# Side-chain swaps in a minibinder against a Labilibaculum protein

The surface this binder covered combined short helices and loops, with hydrophobic side chains lying beside exposed backbone and polar groups. It belongs to a dinitrogenase iron-molybdenum cofactor biosynthesis domain-containing protein from Labilibaculum, and the sequence shown may be just one domain. All structures and binding outcomes here were computed, and none was measured.

Target sequence: MNHPKIIFAFAVSDSNKFEAKHFGDVDKYLIYEYCNESFNLLSHQTNTSKDLDEKQLNESIEKGNSIVKLLTDHKVQVLVSLQFGQNIKMINKHFIPVAIHDPNTEEIFKILLKNMKWIIDELEINPPEFRLFSINTGVLKSSIK

Starting binder sequence: SPNFTPEQLKIIESMADLMDFYSPETVERGFKKLMEKKGISPEQQVEIFKQAKELDLQRQKEQQ

A model of the two together, with the target as the first chain:
Amino acid sequence: MNHPKIIFAFAVSDSNKFEAKHFGDVDKYLIYEYCNESFNLLSHQTNTSKDLDEKQLNESIEKGNSIVKLLTDHKVQVLVSLQFGQNIKMINKHFIPVAIHDPNTEEIFKILLKNMKWIIDELEINPPEFRLFSINTGVLKSSIK
Amino acid sequence: SPNFTPEQLKIIESMADLMDFYSPETVERGFKKLMEKKGISPEQQVEIFKQAKELDLQRQKEQQ
Repeated sequence: MNHPKIIFAFAVSDSNKFEAKHFGDVDKYLIYEYCNESFNLLSHQTNTSKDLDEKQLNESIEKGNSIVKLLTDHKVQVLVSLQFGQNIKMINKHFIPVAIHDPNTEEIFKILLKNMKWIIDELEINPPEFRLFSINTGVLKSSIK
Repeated sequence: SPNFTPEQLKIIESMADLMDFYSPETVERGFKKLMEKKGISPEQQVEIFKQAKELDLQRQKEQQ
């Protein structure tokens, strides 16, 4: 069997730190590829949708959320952030959301690597709305939202 | 929903959709300029934002 490749977007500040803002409010996204039990940084994507200018709002009304298009164009499957909104329906229709509580990047990679089979299984199931996963006290949990 | 035009209902829906990704403050700030340009009165802008927050809350309840 081939090794699965999974694309993650980490919601970070300009200084590459996770920040306590909603996923769409952050400065940029770090795009990582998981493959062969490791993460490799593919790119940095500036969040051009952060300020919701008039053009982006008109497109959102007519065509849907531009942040979804940005991430899907980069083949992103999993979102990792300190915060998501109270309602995640527009997120989990497209992406697996992973909420973190500790911004320690090395610990986040370690927990994701240890628990990657749950993420792979969720992608294989491909439900109409992905489960919310959270990392709390070093443990990956899932919930239905 | 009383007294919203079809265009205003689309704005309400879009605002609520965007609250999945953005803080309500970011959504309100972004739409204020758009609604002013469309000639929507300040009073109606308040009602539109209020309705969008109510829709977002309703959607949260339906997810649980």

The binder had 64 residues and three helices. Its first helix ran past target I61 toward N87–I91, the following loop lay beside target H22–D25 and S49–L52, its second helix met target E54 and L57, and its third reached target Q86–K89. A script chose the swaps, applying each to the best design so far.

## Design 1: F21H and Q63I

Under F21H and Q63I, predicted affinity fell sharply, and both were discarded. Binder F21, ending the first helix, had nestled against target I67, V68, M90 and I91. Binder Q63, in the third helix, had hydrogen-bonded to target N87 and the I88 backbone. Histidine is more polar than phenylalanine, and isoleucine's side chain cannot hydrogen-bond, so either could have hurt. No reliable pose emerged.

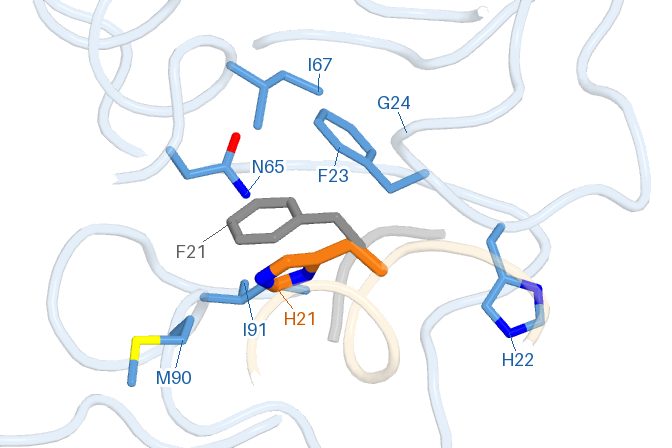
F21H laid onto the earlier pose near target I67, M90 and I91, with the old side chain gray, the new one orange and target residues blue. Only one of the repeated predictions is pictured each time, with dashes for its possible hydrogen bonds; the text goes by what most predictions agree on, which may be fewer bonds.

## Design 2: L18D

L18D placed the predicted binding far below the starting design's and was dropped. Binder L18, in the first helix, only grazed target L52, L57, S60 and N65, yet the variant could not be placed with confidence. A charge in this partly hydrophobic setting was probably costly.

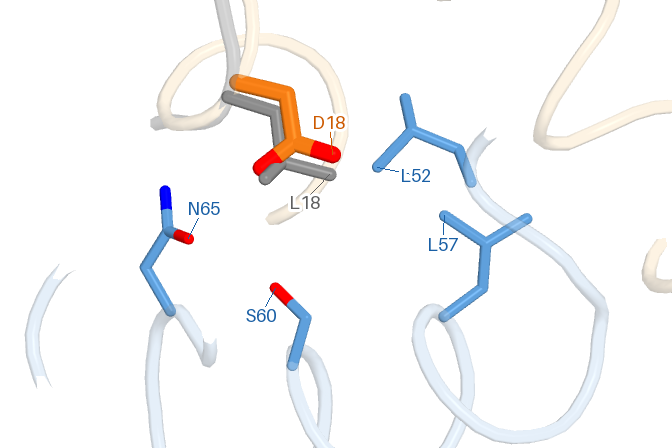
L18D laid onto the earlier pose beside target L52, L57, S60 and N65.

## Design 3: Q60M

The predicted effect of Q60M on binding was favorable, making this the best design so far. In the third helix, binder Q60 had rested against target Q86 and N87. Methionine kept only the Q86 contact, while binder D56 gained a hydrogen bond to that residue. The flexible, nonpolar side chain may have helped this helix settle.

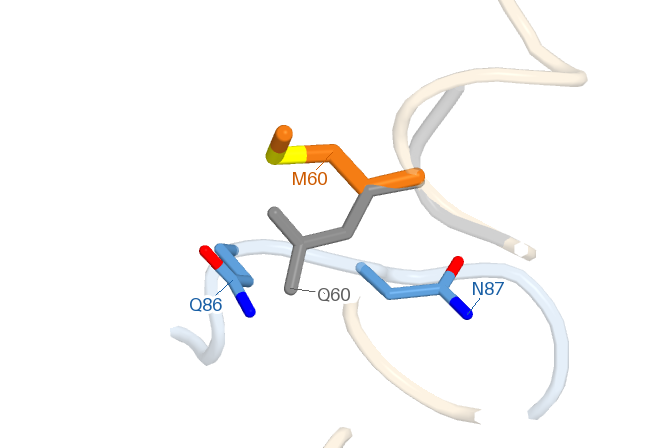
Q60M beside target Q86 and N87.

## Design 4: D20Y

Modeling suggested that D20Y cost the binder much of its affinity, so aspartate stayed. Binder D20, late in the first helix, had hydrogen-bonded to the backbone of target G85, K89 and M90. Tyrosine lay against target N87, K89 and M90 without those bonds, and binder F21 lost target I67. The ring was probably too bulky for so close an approach.

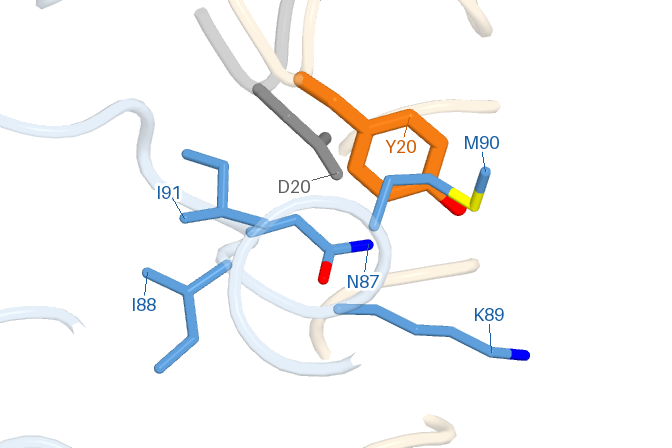
D20Y beside target N87–I91.

## Design 5: Y22L

Under Y22L, predicted affinity dropped steeply, and the swap was rejected. Binder Y22, in the loop, had lain against target G24, S49 and L52 and hydrogen-bonded to the S49 backbone. The variant had no dependable pose. Leucine lacks both the flat ring and the hydroxyl, and either might have mattered.

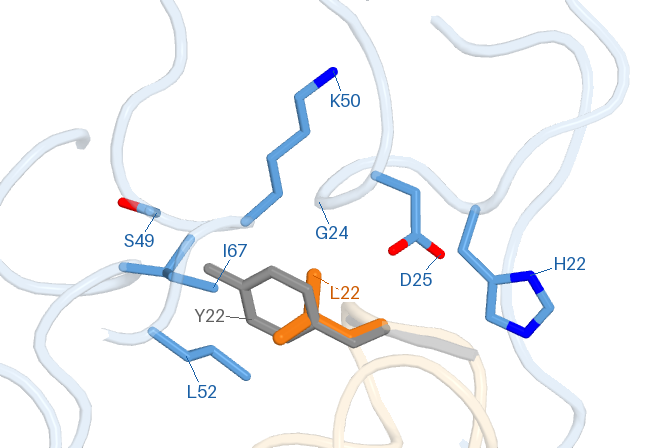
Y22L with target G24, S49, K50 and L52.

## Design 6: L18V

In the predictions, L18V ranked below the best design so far and was set aside. Of leucine's glancing contacts, valine retained only target L52. Nearby, binder F21 gained target F23 but lost I67, and binder D20 lost its backbone bond to target G85. Shorter and less suited to helices, valine may have unsettled these neighbors.

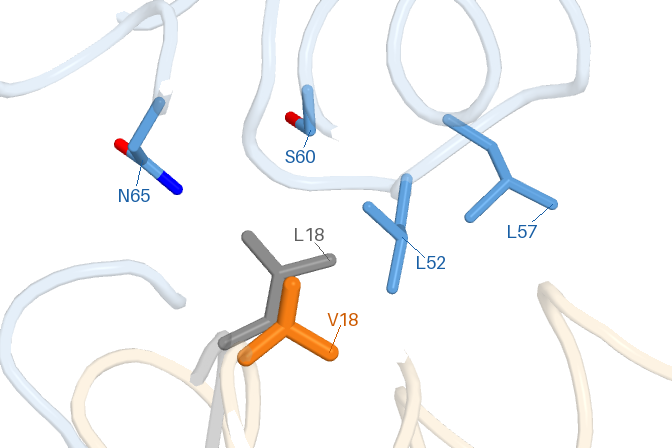
L18V near target L52, L57, S60 and N65.

## Design 7: L57F

L57F had a favorable effect on computed binding and was carried forward. At binder position 57, in the third helix, both side chains merely brushed target Q86. Binder R59 gained contact with target N87, but the ring's own contacts did not explain the improvement.

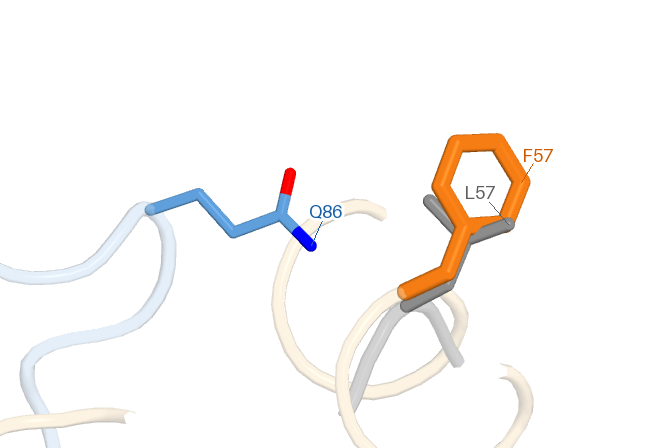
L57F near target Q86.

## Design 8: D20S

Modeling suggested that the binder gained affinity upon D20S, which was kept. Serine preserved the bonds to target G85, N87 and M90, exchanging a bond to the K89 backbone for one to the N87 backbone. Binder D56, R59 and Q63 also added contacts with target Q86 or K89. A small, neutral hydroxyl plausibly fitted this tight loop without the cost of burying a charge.

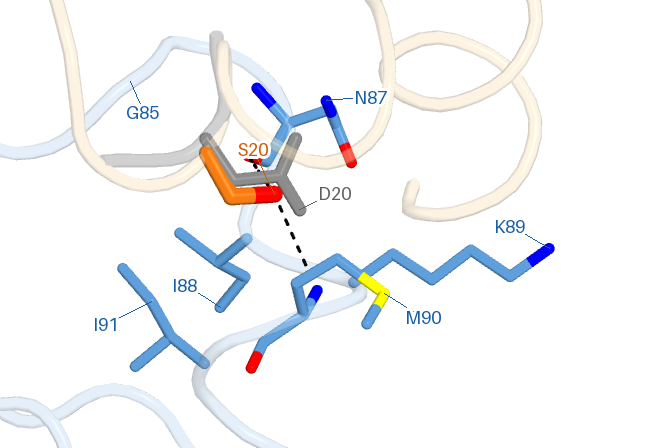
D20S beside target G85 and N87–I91.

## Design 9: S23P

Under S23P, expected affinity went down substantially, so serine remained. Binder S23, in the loop, had touched target H22 and hydrogen-bonded through its backbone to target D25. Proline touched both but lost the bond, probably because it has no backbone NH. Binder T26 also lost its hold on target D25 and L52.

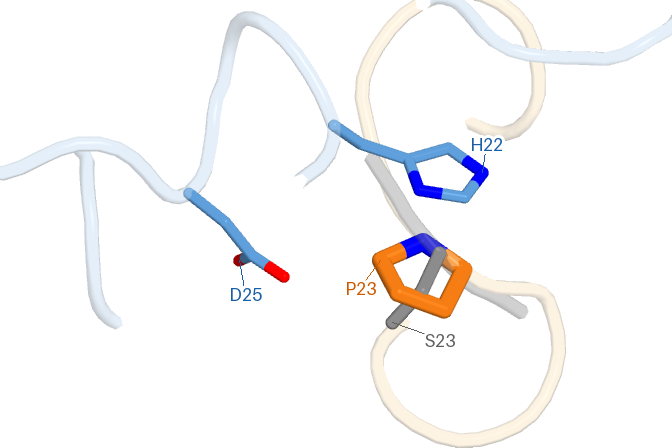
S23P beside target H22 and D25.

## Design 10: F21Y and Y22E

Together, F21Y and Y22E were predicted to bind far more weakly than the best design so far, and neither was kept. No credible pose was found. One swap added a hydroxyl to the binder ring facing target I67, M90 and I91, and the other replaced the ring against target L52 with a charge. Their effects could not be separated.

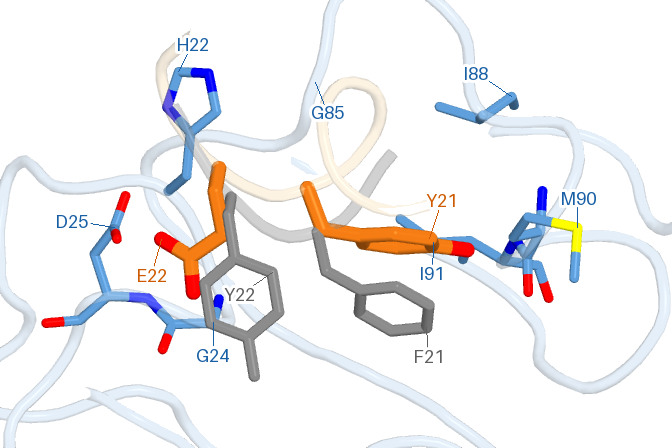
F21Y and Y22E laid onto the earlier pose near target G24, D25, M90 and I91.

## Design 11: E62Q

The computed effect of E62Q on binding was neutral, and it was not adopted. Binder E62, in the third helix, had only fleeting contact with target K145, and glutamine had no steady partner. That charge apparently contributed little.

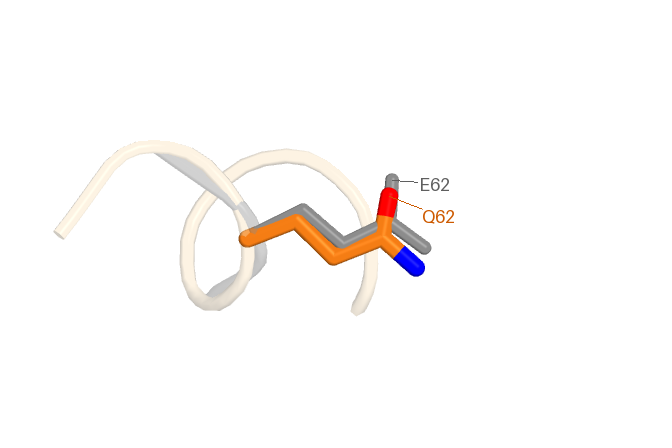
E62Q, with no target residue close enough to be drawn.

## Design 12: F21G

Modeling suggested a severe loss of affinity upon F21G, which was discarded. Glycine removed the binder ring from among target F23, I67, V68, M90 and I91, and no trustworthy pose remained. This lone swap pointed to the side chain as an anchor, though glycine can also loosen a helix.

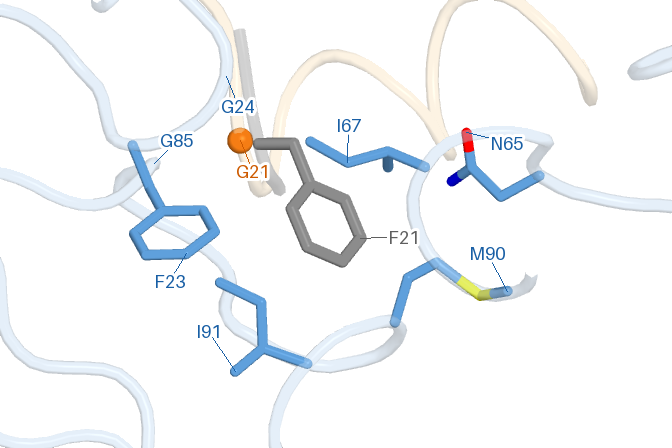
F21G laid onto the earlier pose near target F23, I67, M90 and I91.

## Design 13: F21T

Under F21T, predicted affinity fell heavily, and phenylalanine stayed. Threonine kept target F23, I67 and the backbone bond to G24, and added a hydrogen bond to N65. However, it lost target V68, M90 and I91, while binder S20 let go of target N87 and I88. The new polar contact apparently could not replace the hydrophobic packing.

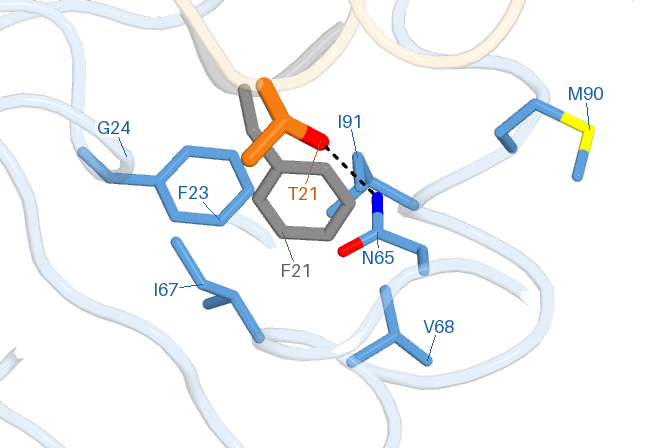
F21T among target F23, N65, I67, V68, M90 and I91.

## Design 14: R59D

R59D fell below the best design so far in predicted binding and was dropped. Binder R59, in the third helix, had leaned on target N87 and K89 despite sharing the lysine's positive charge. Aspartate removed that repulsion but touched only K89, and binder S20 lost a bond to target N87. Reach may have mattered more than charge.

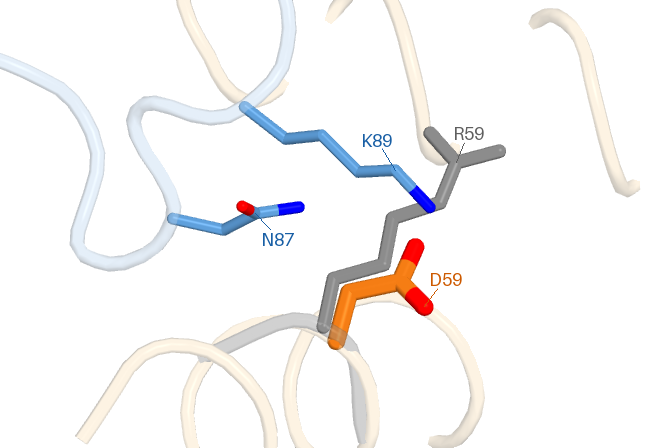
R59D beside target N87 and K89.

## Design 15: F21L

The modeled effect of F21L on binding was detrimental, and it was not kept. Leucine held target I91 and the G24 backbone bond and picked up N65, but lost F23, I67, V68 and M90. The penalty was milder than with glycine or threonine, suggesting that a smaller hydrophobic group could partly stand in for the ring.

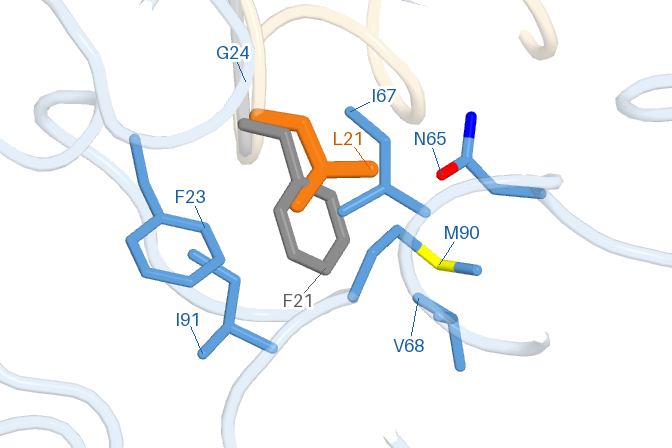
F21L among target F23, N65, I67, V68, M90 and I91.

## Design 16: L34F

Modeling suggested that the binder retained its affinity upon L34F, and leucine stayed. Binder L34, in the second helix, had skimmed target E54, L57, N58 and I61. Phenylalanine sat more firmly against target L57 and I61, so closer packing did not guarantee a gain.

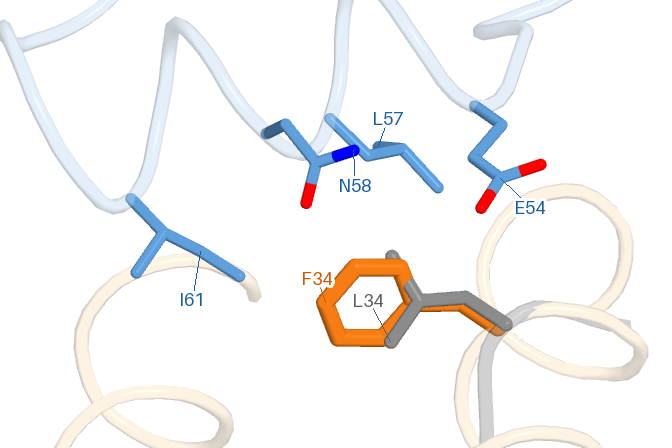
L34F beside target E54, L57, N58 and I61.

## Design 17: A16V and K37N

Under A16V and K37N, predicted affinity went up, and both were carried forward. In the first helix, binder A16 had hardly reached target N87, whereas V16 bonded to it through its backbone. In the second, binder N37 replaced lysine's salt bridge to target E54 with a hydrogen bond, and binder L34 settled against target E54 and N58. Neither swap could be credited alone.

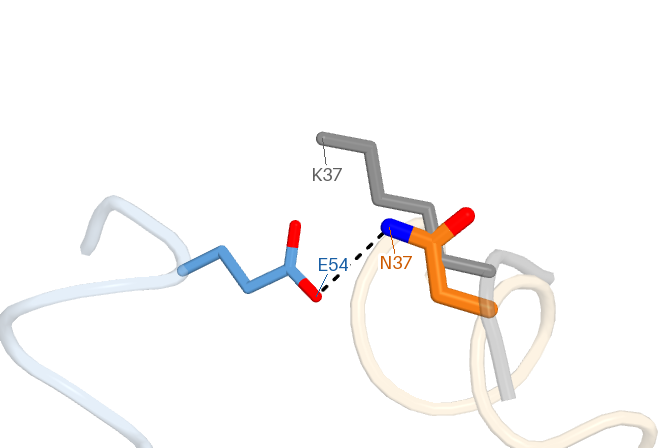
K37N beside target E54.

## Design 18: F57L

F57L was predicted to bind about as well as the best design so far, so phenylalanine remained. Both side chains only brushed target Q86. Since this reversal cost nothing evident, the earlier benefit of L57F may have depended on the surrounding sequence.

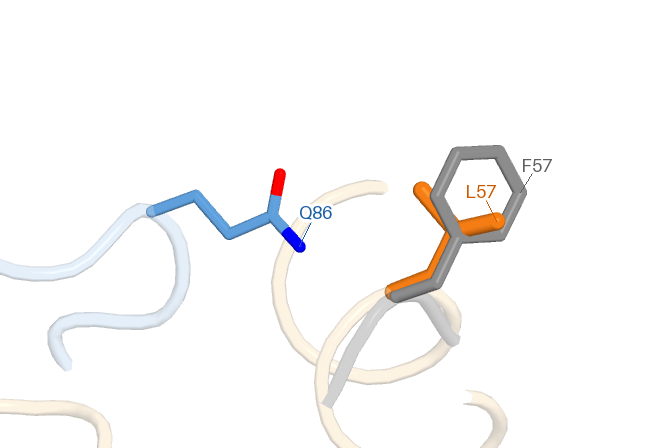
F57L near target Q86.

## Design 19: S20D

The predicted effect of S20D on binding was strongly detrimental, and serine stayed. Aspartate kept its bonds to the backbone of target K89 and M90 but lost those to G85 and N87. Binder V16 also lost its bond to target N87, although binder D56 and M60 gained backbone bonds there. Again, the smaller, neutral residue seemed to fit this loop better.

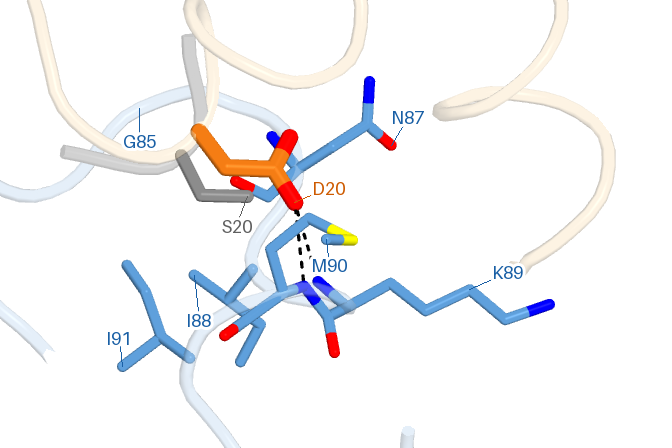
S20D beside target G85 and N87–I91.

## The resulting binder

The best design overall was design 17, carrying A16V, D20S, K37N, L57F and Q60M. It had a confidently modeled interface and far better predicted binding than the starting design.

Final binder sequence: SPNFTPEQLKIIESMVDLMSFYSPETVERGFKKLMENKGISPEQQVEIFKQAKELDFQRMKEQQ

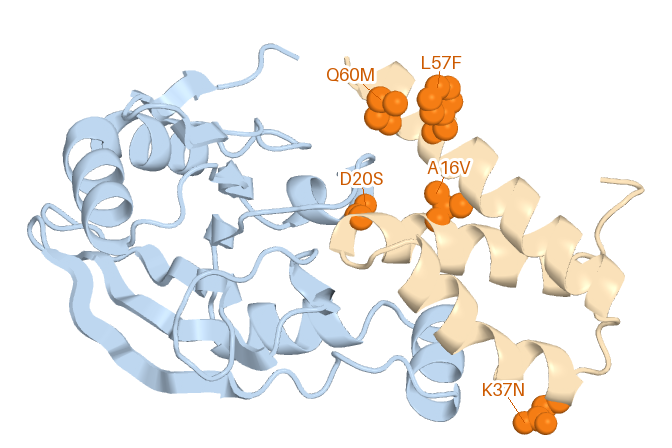
The final complex, with the target pale blue, the binder pale orange and side chains changed from the start as orange spheres.

## What this target wants

The predictions favored an interface centered on binder positions 20–23. Position 20 did best with a small, neutral serine bonding into target G85–M90. Position 21 wanted phenylalanine against target F23, I67, V68, M90 and I91. Position 22 favored tyrosine against target S49–L52, and position 23 a backbone free to hydrogen-bond with target D25.

Around this core, the models favored leucine at binder position 18, and methionine at 60 and arginine at 59 along target Q86–K89. Valine at 16 and asparagine at 37 were supported only as a pair, while positions 34, 57 and 62 tolerated conservative swaps.

The predictions argued against charge or a shorter side chain at binder position 18, aspartate or a bulky ring at 20, removing the rings at 21 or 22, proline at 23, and aspartate at 59.